The target was a YdhG-like domain-containing protein, possibly a single domain of it.

Target sequence: MATPKEPVTVPTEVSVDDFLAAVPDERRRADAGRLRAIMGEVTGEPAVLWGPSIVGFGSYHYTYDSGRTGDAPLVSFSPRKQHLVVYLMGGFEDRYGRILERLGPHRAGKGCLYLKRLDTVDESALRELIERTARVHQGVDRASRR

Starting antibody Fv, numbered sequentially along each chain: VH: EVQLQQSGPVLVKPGASVKISCKASGYTSTSYFAHWVRQSNGKSLEWIGRIFPRYGDTSYKHNFKDKASLTVDKSSSTAYMELHSLTSEDSAVYYCARGLFSYWGQGTTLTVSS VL: QAVVTQESALTTSPGETVTLTCRSSTGAVTDKHQANWVQEKPDHLFTGLIAGTSYRLPGVPARFSGSLIGDKAALTITGAQTEDEAIYFCALQYNRLYVFGGGTKLTVL

The predicted pose of the binder on its target:
Amino acid sequence: MATPKEPVTVPTEVSVDDFLAAVPDERRRADAGRLRAIMGEVTGEPAVLWGPSIVGFGSYHYTYDSGRTGDAPLVSFSPRKQHLVVYLMGGFEDRYGRILERLGPHRAGKGCLYLKRLDTVDESALRELIERTARVHQGVDRASRR
Amino acid sequence: EVQLQQSGPVLVKPGASVKISCKASGYTSTSYFAHWVRQSNGKSLEWIGRIFPRYGDTSYKHNFKDKASLTVDKSSSTAYMELHSLTSEDSAVYYCARGLFSYWGQGTTLTVSS
Amino acid sequence: QAVVTQESALTTSPGETVTLTCRSSTGAVTDKHQANWVQEKPDHLFTGLIAGTSYRLPGVPARFSGSLIGDKAALTITGAQTEDEAIYFCALQYNRLYVFGGGTKLTVL
Repeated sequence: MATPKEPVTVPTEVSVDDFLAAVPDERRRADAGRLRAIMGEVTGEPAVLWGPSIVGFGSYHYTYDSGRTGDAPLVSFSPRKQHLVVYLMGGFEDRYGRILERLGPHRAGKGCLYLKRLDTVDESALRELIERTARVHQGVDRASRR
Repeated sequence: EVQLQQSGPVLVKPGASVKISCKASGYTSTSYFAHWVRQSNGKSLEWIGRIFPRYGDTSYKHNFKDKASLTVDKSSSTAYMELHSLTSEDSAVYYCARGLFSYWGQGTTLTVSS
Repeated sequence: QAVVTQESALTTSPGETVTLTCRSSTGAVTDKHQANWVQEKPDHLFTGLIAGTSYRLPGVPARFSGSLIGDKAALTITGAQTEDEAIYFCALQYNRLYVFGGGTKLTVL
């Protein structure tokens, strides 16, 4: 199963503060600010805007079996019209079923966790998903991407 | 309800080692960095290092790499800092702080005196 | 190596707006330094105020805000109150390591 998008995005110099302030929905904006703080605390990395809409933390280099290479944030999120999308690359959807059972309302796809609101989500479970995903990519084997 | 409770004041002679504790309550401590910071005689704060309790990985300010050792006991939600080869220059108040420096312990006064 | 510099002391009055600044010896302070602001009240009572330049931590009064102003990080207290008399430290991150400034003693008269 492929991820929803190919990782073609790169870090920018665009202010994350300005990007998040421009999110029109007040509740989405507040949840995005909270998620930025959570990811910053768990990873110990600065927030960087990747491409037009992905707030990423840290980076790792990957190589596909095809020989294609690139960089990706350790963890990231994007405030979208309908959801907060949390990017948890490296197989969270298969690895962490018990954590997902604790999480509360969500939808999970390959590499993507979709949340409507953070106040309905078990924050401890969310933090654990984020930290375990970041750990997979920090100083360990890069996972093959498909 | 978040609390970081540190061990009490310590008076030791030069050359000794000491272990300071920081017990976390009111939150899931394994999912937050624990920072250690010291303040000498009302001077600026010096960041010593941090540890991530779930995995035990640490980062230290370069000048503290041989001075401090950070560990955790996950079952008791307690972080520890051991300070080695103490000199009078290590006399200070030592603090633990949760990630983002959001909540702080009450401080542990260390006095190194002959 | 990196030195973080703050005003040593500032005086304000209740109801006034005051801005504290935080400068890096390495150049301009940016979002990458993830400025943190911490308040020290008497009896060694430390409390975090701002993280990540501008994120006001839970429970912190709305009169506190963080920003970048020019080449510096800034903490602004809009409508200072007498209980805001304290020492304020900033911390800047450099490659996962932190450096604290010398602290600003704020007097509210």

All structures and binding outcomes here came from prediction, and none was measured.

The first trial made VL Asp31Tyr + Thr53Ala. VL Asp31, in CDR-L1, had hydrogen-bonded to target Ser15 while lying near the like charge of Asp17, and VL Thr53, in CDR-L2, had only grazed Asp17. The pair was predicted to underperform the running best, then the starting design, by a wide margin. No reliable binding pose emerged, and both mutations were dropped. Tyrosine may have been too bulky beside Ser15, although the two changes were not separated.

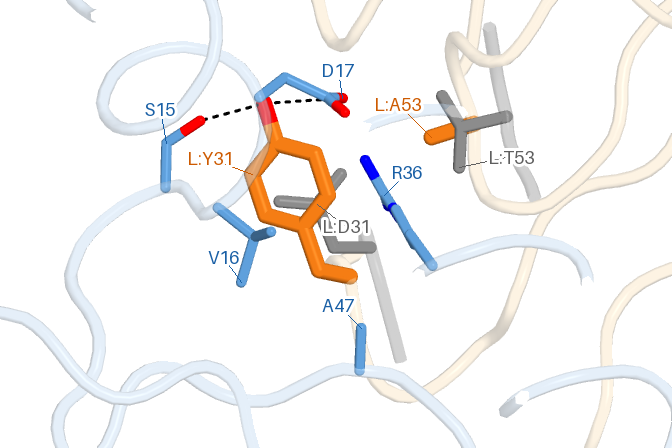
VL Asp31Tyr + Thr53Ala near target Ser15, Val16 and Asp17, with old side chains in gray, new ones in orange and target residues in blue. In every panel, a dashed line is a polar contact in that particular model; only those that persist from model to model count as bonds in the text.

Trial 2 made VL Arg96Val in CDR-L3, where the arginine had formed a salt bridge with Glu45 in a target loop. With this mutation, the binder likely ranked far below the running best, and arginine was retained. The complex could not be modelled with confidence, probably because a short, uncharged valine could not pair with the carboxylate.

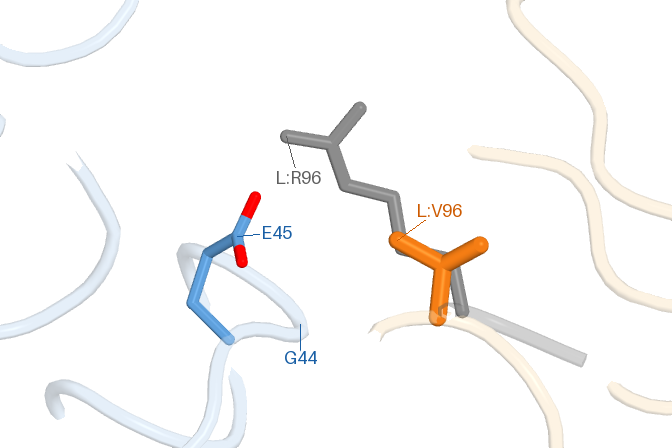
VL Arg96Val beside target Gly44 and Glu45.

Trial 3 made VL Asp31Glu + Leu57Tyr. VL Asp31 had its hydrogen bond to target Ser15, whereas VL Leu57, in CDR-L2, had no consistent contact. Predicted affinity was gained, and this variant became the running best. VL Glu31 kept the Ser15 bond, packed against Ser15, Val16 and Asp17, and hydrogen-bonded to the backbone of the last two. Its extra methylene apparently let it reach these backbone groups despite the nearby charge of Asp17. VL Tyr57 added a hydrogen bond to target Glu41, which leucine could not offer. Elsewhere, VH Phe52 met target Val42 and VL Gln93 bonded to the Gly44 backbone, while VH Phe33 lost Glu41 and VH Leu100 lost Ala37. Either mutation, or both, could have produced the gain.

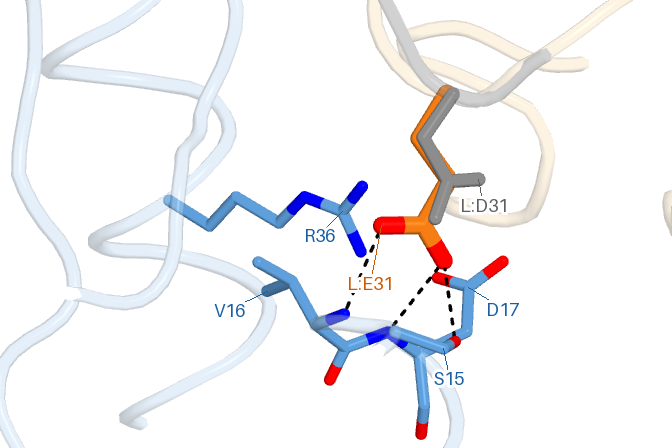
VL Asp31Glu with target Ser15, Val16, Asp17 and Arg36.

Trial 4 made VH Arg54Pro + Gly99Tyr. VH Arg54, in CDR-H2, had lain against target Glu128 and Glu131, forming a salt bridge with the latter, and VH Gly99, in CDR-H3, had brushed Glu41. The combination was predicted to be strongly detrimental to binding and was discarded. It yielded no dependable pose. Proline removed a charge suited to this acidic patch, and tyrosine may have crowded the interface, but their effects could not be told apart.

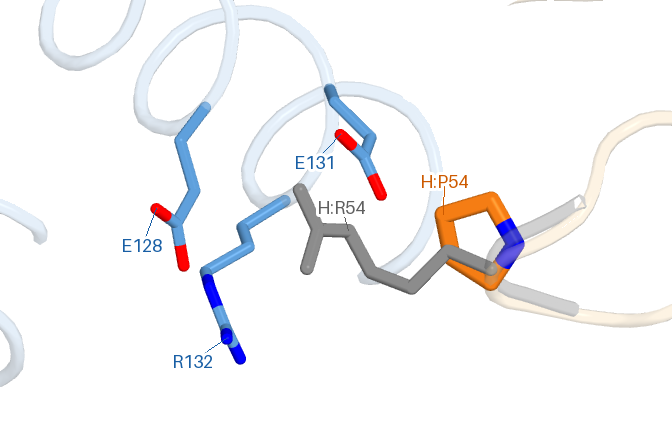
VH Arg54Pro, overlaid on the earlier pose, near target Glu128, Glu131 and Arg132.

Trial 5 made VH Asp57Tyr + VL Ser54Phe. VH Asp57, in CDR-H2, had formed a salt bridge with target Arg135, and VL Ser54, in CDR-L2, had hydrogen-bonded to Asp17. In the prediction, the variant fell well short of the running best and was set aside. Its placement on the target was uncertain. Each mutation exchanged a small polar partner for an aromatic ring, so either could have been responsible.

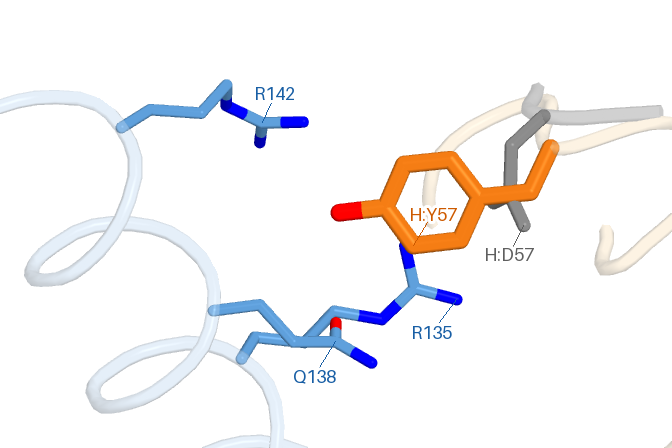
VH Asp57Tyr, overlaid on the earlier pose, near target Arg135, Gln138 and Arg142.

Trial 6 made VH Ser31Arg in CDR-H1. The serine had rested against target Arg127 and hydrogen-bonded to Glu131. With arginine there, the binder likely ranked far below the running best, so serine stayed. No credible pose was found. Although arginine might have paired with Glu131, it was probably too long for the site and brought a positive charge next to Arg127.

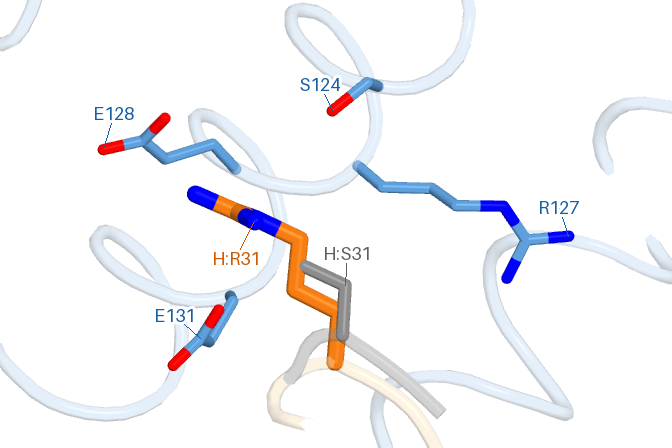
VH Ser31Arg among target Ser124, Arg127, Glu128 and Glu131.

Trial 7 made VH Phe33Val in CDR-H1, where the ring had been packing against target Thr43 and Gly44. Computed affinity rose, and the variant became the running best. VH Val33 packed against target Glu41 and hydrogen-bonded to it through its own backbone. VH Thr28 and Ser31 gained contact with target Ser124, including a bond from Ser31 to its backbone. In exchange, VH Ser31 and Phe52 lost contacts with Glu131, and VH Tyr32 lost a hydrogen bond to Arg127. The smaller side chain may have let the loop settle closer to Glu41.

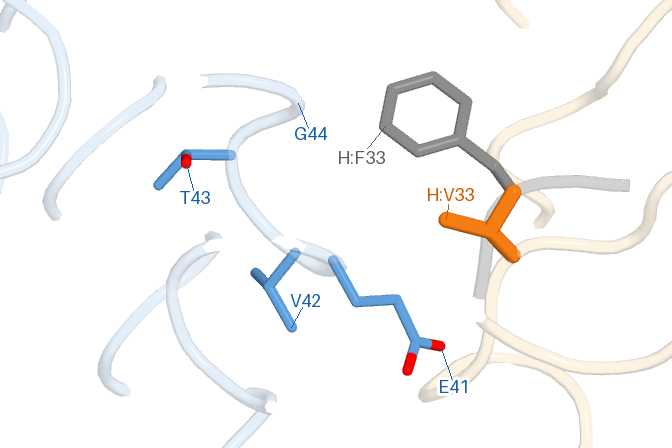
VH Phe33Val beside target Glu41, Val42, Thr43 and Gly44.

Trial 8 made VL Lys32Gly in CDR-L1, where the lysine had lain against target Pro46. The mutation was predicted to be highly detrimental to binding and was not kept. Glycine made only marginal contact with Pro46, VL Gln34 lost its packing on the same residue, and VL Gln93 lost its bond to the Gly44 backbone. The aliphatic part of the lysine probably helped seat this target loop, and glycine may also have loosened CDR-L1.

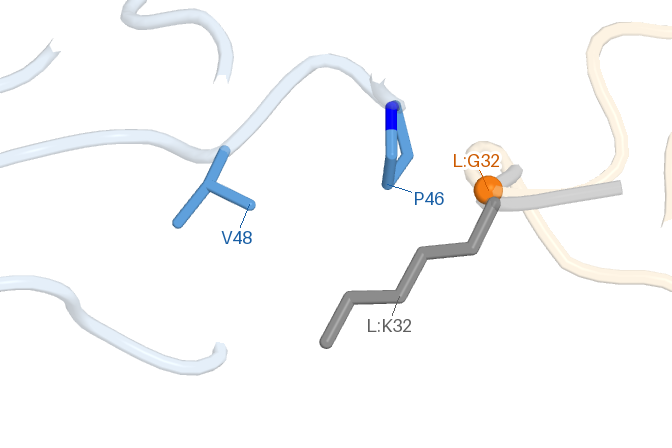
VL Lys32Gly near target Pro46 and Val48.

Trial 9 made VH Asp57Arg, replacing the salt-bridge partner of target Arg135. The variant was predicted to underperform the running best severely and was dropped. It had no trustworthy pose, consistent with an attractive charge pair having become a repulsive one.

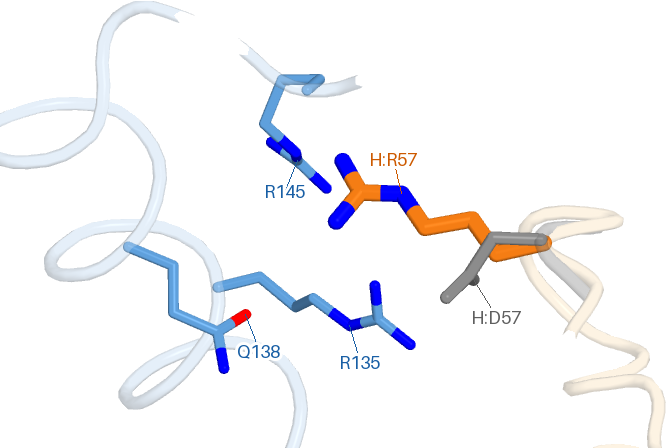
VH Asp57Arg, overlaid on the earlier pose, near target Arg135, Gln138 and Arg145.

Trial 10 made VH Tyr55Arg in CDR-H2, where the tyrosine had packed against target Glu131 and Arg135. This binder likely ranked far beneath the running best, and tyrosine was retained. The model settled on no clear pose. A neutral ring presumably suited both helical side chains, whereas arginine gave up that surface and faced the like charge of Arg135.

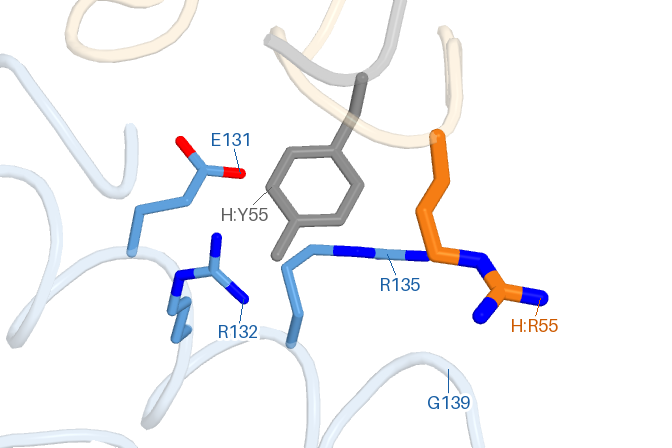
VH Tyr55Arg with target Glu131, Arg132, Arg135 and Gly139.

Trial 11 made VH Pro53Ile in CDR-H2, at a position with no persistent target contact. Predicted affinity increased, and this became the running best. Isoleucine made no lasting contact either, but CDR-H1 rearranged its interactions. VH Ser29 replaced Thr28 against target Ser124, and VH Ser31 left Ser124 to pack against Glu131 and hydrogen-bond to it again. The effect was probably indirect, through loop shape or packing within the antibody, and the contacts alone did not explain it.

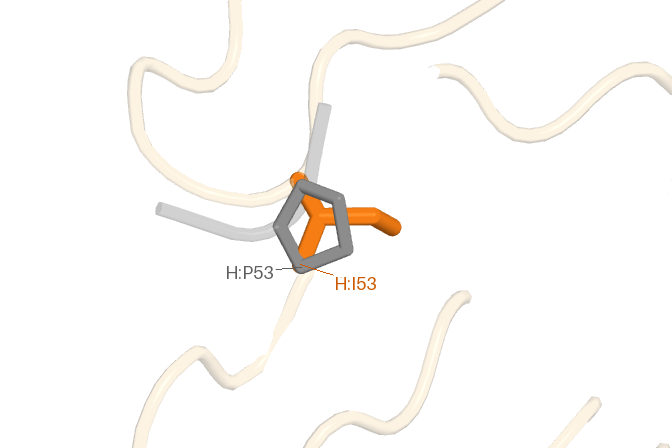
VH Pro53Ile, with no target residue near enough to be drawn.

Trial 12 made VH Asp57Tyr on its own, with the aspartate still paired to target Arg135. The mutation was predicted to be very detrimental to binding and was rejected. No reliable pose remained. Since neither tyrosine nor arginine could stand in for aspartate, loss of the negative charge was the simplest shared explanation, though both were also larger.

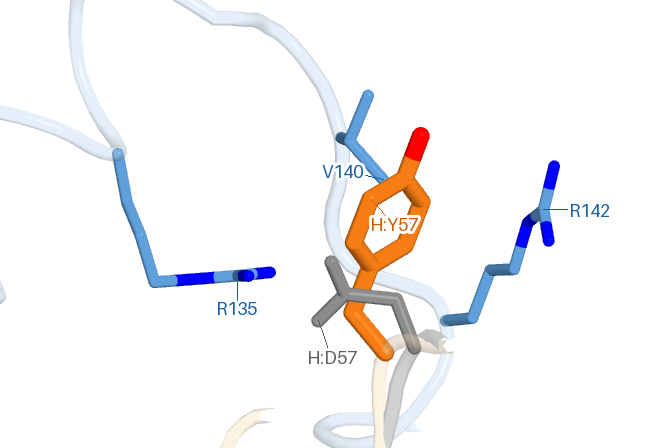
VH Asp57Tyr near target Arg135, Val140 and Arg142.

Trial 13 made VH Arg54Val. By then, the arginine packed against and formed salt bridges with both target Glu128 and Glu131, despite the nearby Arg132. The variant's predicted standing was far behind the running best, and arginine stayed. The binder could not be placed with confidence. Valine, like proline earlier, lacked the length and charge that the two glutamates appeared to require.

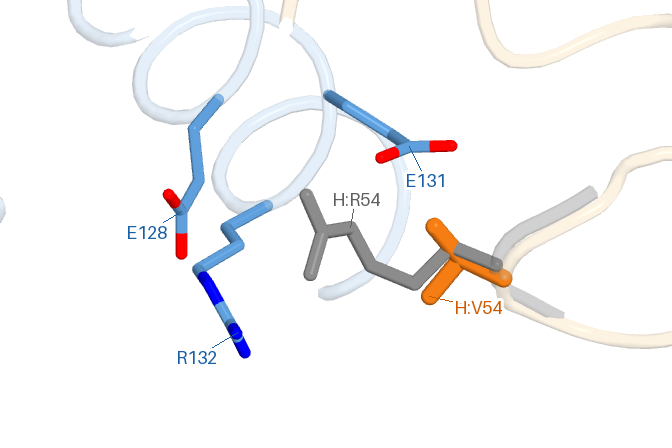
VH Arg54Val, overlaid on the earlier pose, near target Glu128, Glu131 and Arg132.

Trial 14 made VH Ser29Leu + VL Tyr55Lys. VH Ser29 had touched target Ser124, and VL Tyr55, in CDR-L2, had covered Gly33, Arg34 and Ala37 on a target helix. With both mutations, the binder likely ranked far below the running best, and neither was kept. The pose was again unresolved. Lysine removed a flat ring and brought positive charge near Arg34, but the bulkier leucine could also have contributed.

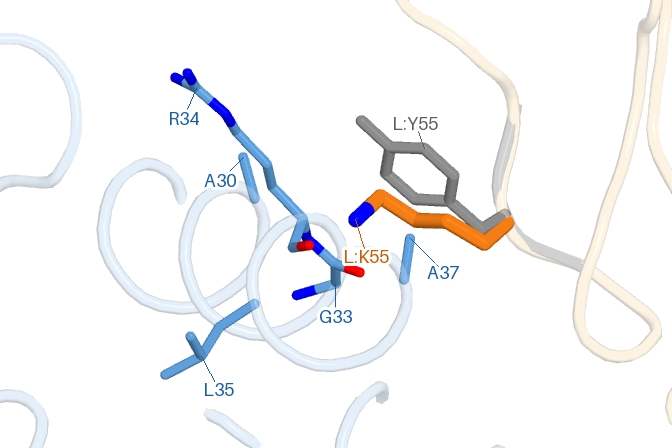
VL Tyr55Lys, overlaid on the earlier pose, near target Gly33, Arg34 and Ala37.

Trial 15 made VL Tyr55Ser, at the ring that lay over target Gly33, Arg34 and Ala37. Much predicted affinity was lost, and the running best was unchanged. No convincing pose was obtained. Serine kept a hydroxyl and added no charge, which suggested that the ring itself mattered, filling the shallow surface left by glycine and alanine.

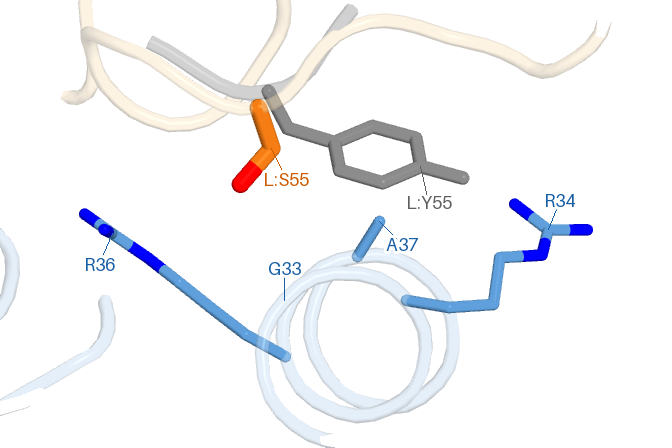
VL Tyr55Ser with target Gly33, Arg34, Arg36 and Ala37.

The best design overall came from trial 11 and carried VH Phe33Val + Pro53Ile and VL Asp31Glu + Leu57Tyr. It was predicted to bind far better than the starting design, with a confidently modelled interface.

Final design: VH: EVQLQQSGPVLVKPGASVKISCKASGYTSTSYVAHWVRQSNGKSLEWIGRIFIRYGDTSYKHNFKDKASLTVDKSSSTAYMELHSLTSEDSAVYYCARGLFSYWGQGTTLTVSS VL: QAVVTQESALTTSPGETVTLTCRSSTGAVTEKHQANWVQEKPDHLFTGLIAGTSYRYPGVPARFSGSLIGDKAALTITGAQTEDEAIYFCALQYNRLYVFGGGTKLTVL

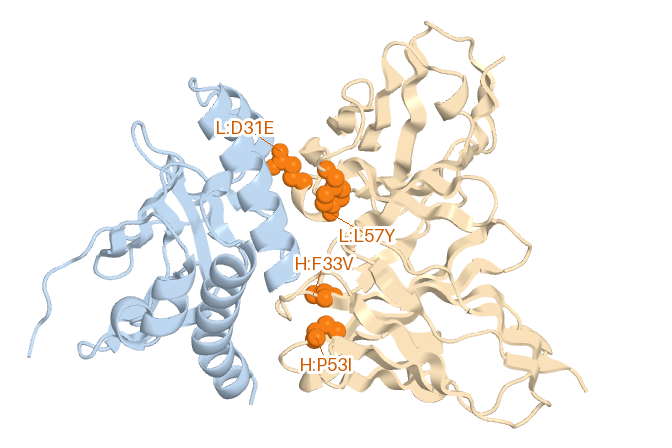
The final complex, with the target in pale blue, the binder in pale orange and side chains that differ from the start as orange spheres.

Along the target helix bearing Arg127 to Arg135, the predictions favored a long cation at VH 54 for Glu128 and Glu131, an acid at VH 57 for Arg135, an aromatic ring at VH 55 and a small polar residue at VH 31. Elsewhere they favored a ring at VL 55 over target Gly33 and Ala37, and a side chain long enough to pack on Pro46 at VL 32. Arginine was preferred to valine at VL 96, although its salt bridge with Glu45 was not among the final contacts. VL Glu31, reaching the backbone of target Val16 and Asp17, and VL Tyr57, bonding to Glu41, were favored as a pair. Valine suited VH 33 beside Glu41, and isoleucine suited VH 53 without steady target contact. The predictions argued against breaking salt bridges, removing the rings at VH 55 and VL 55, and placing new positive charge beside the target's arginines.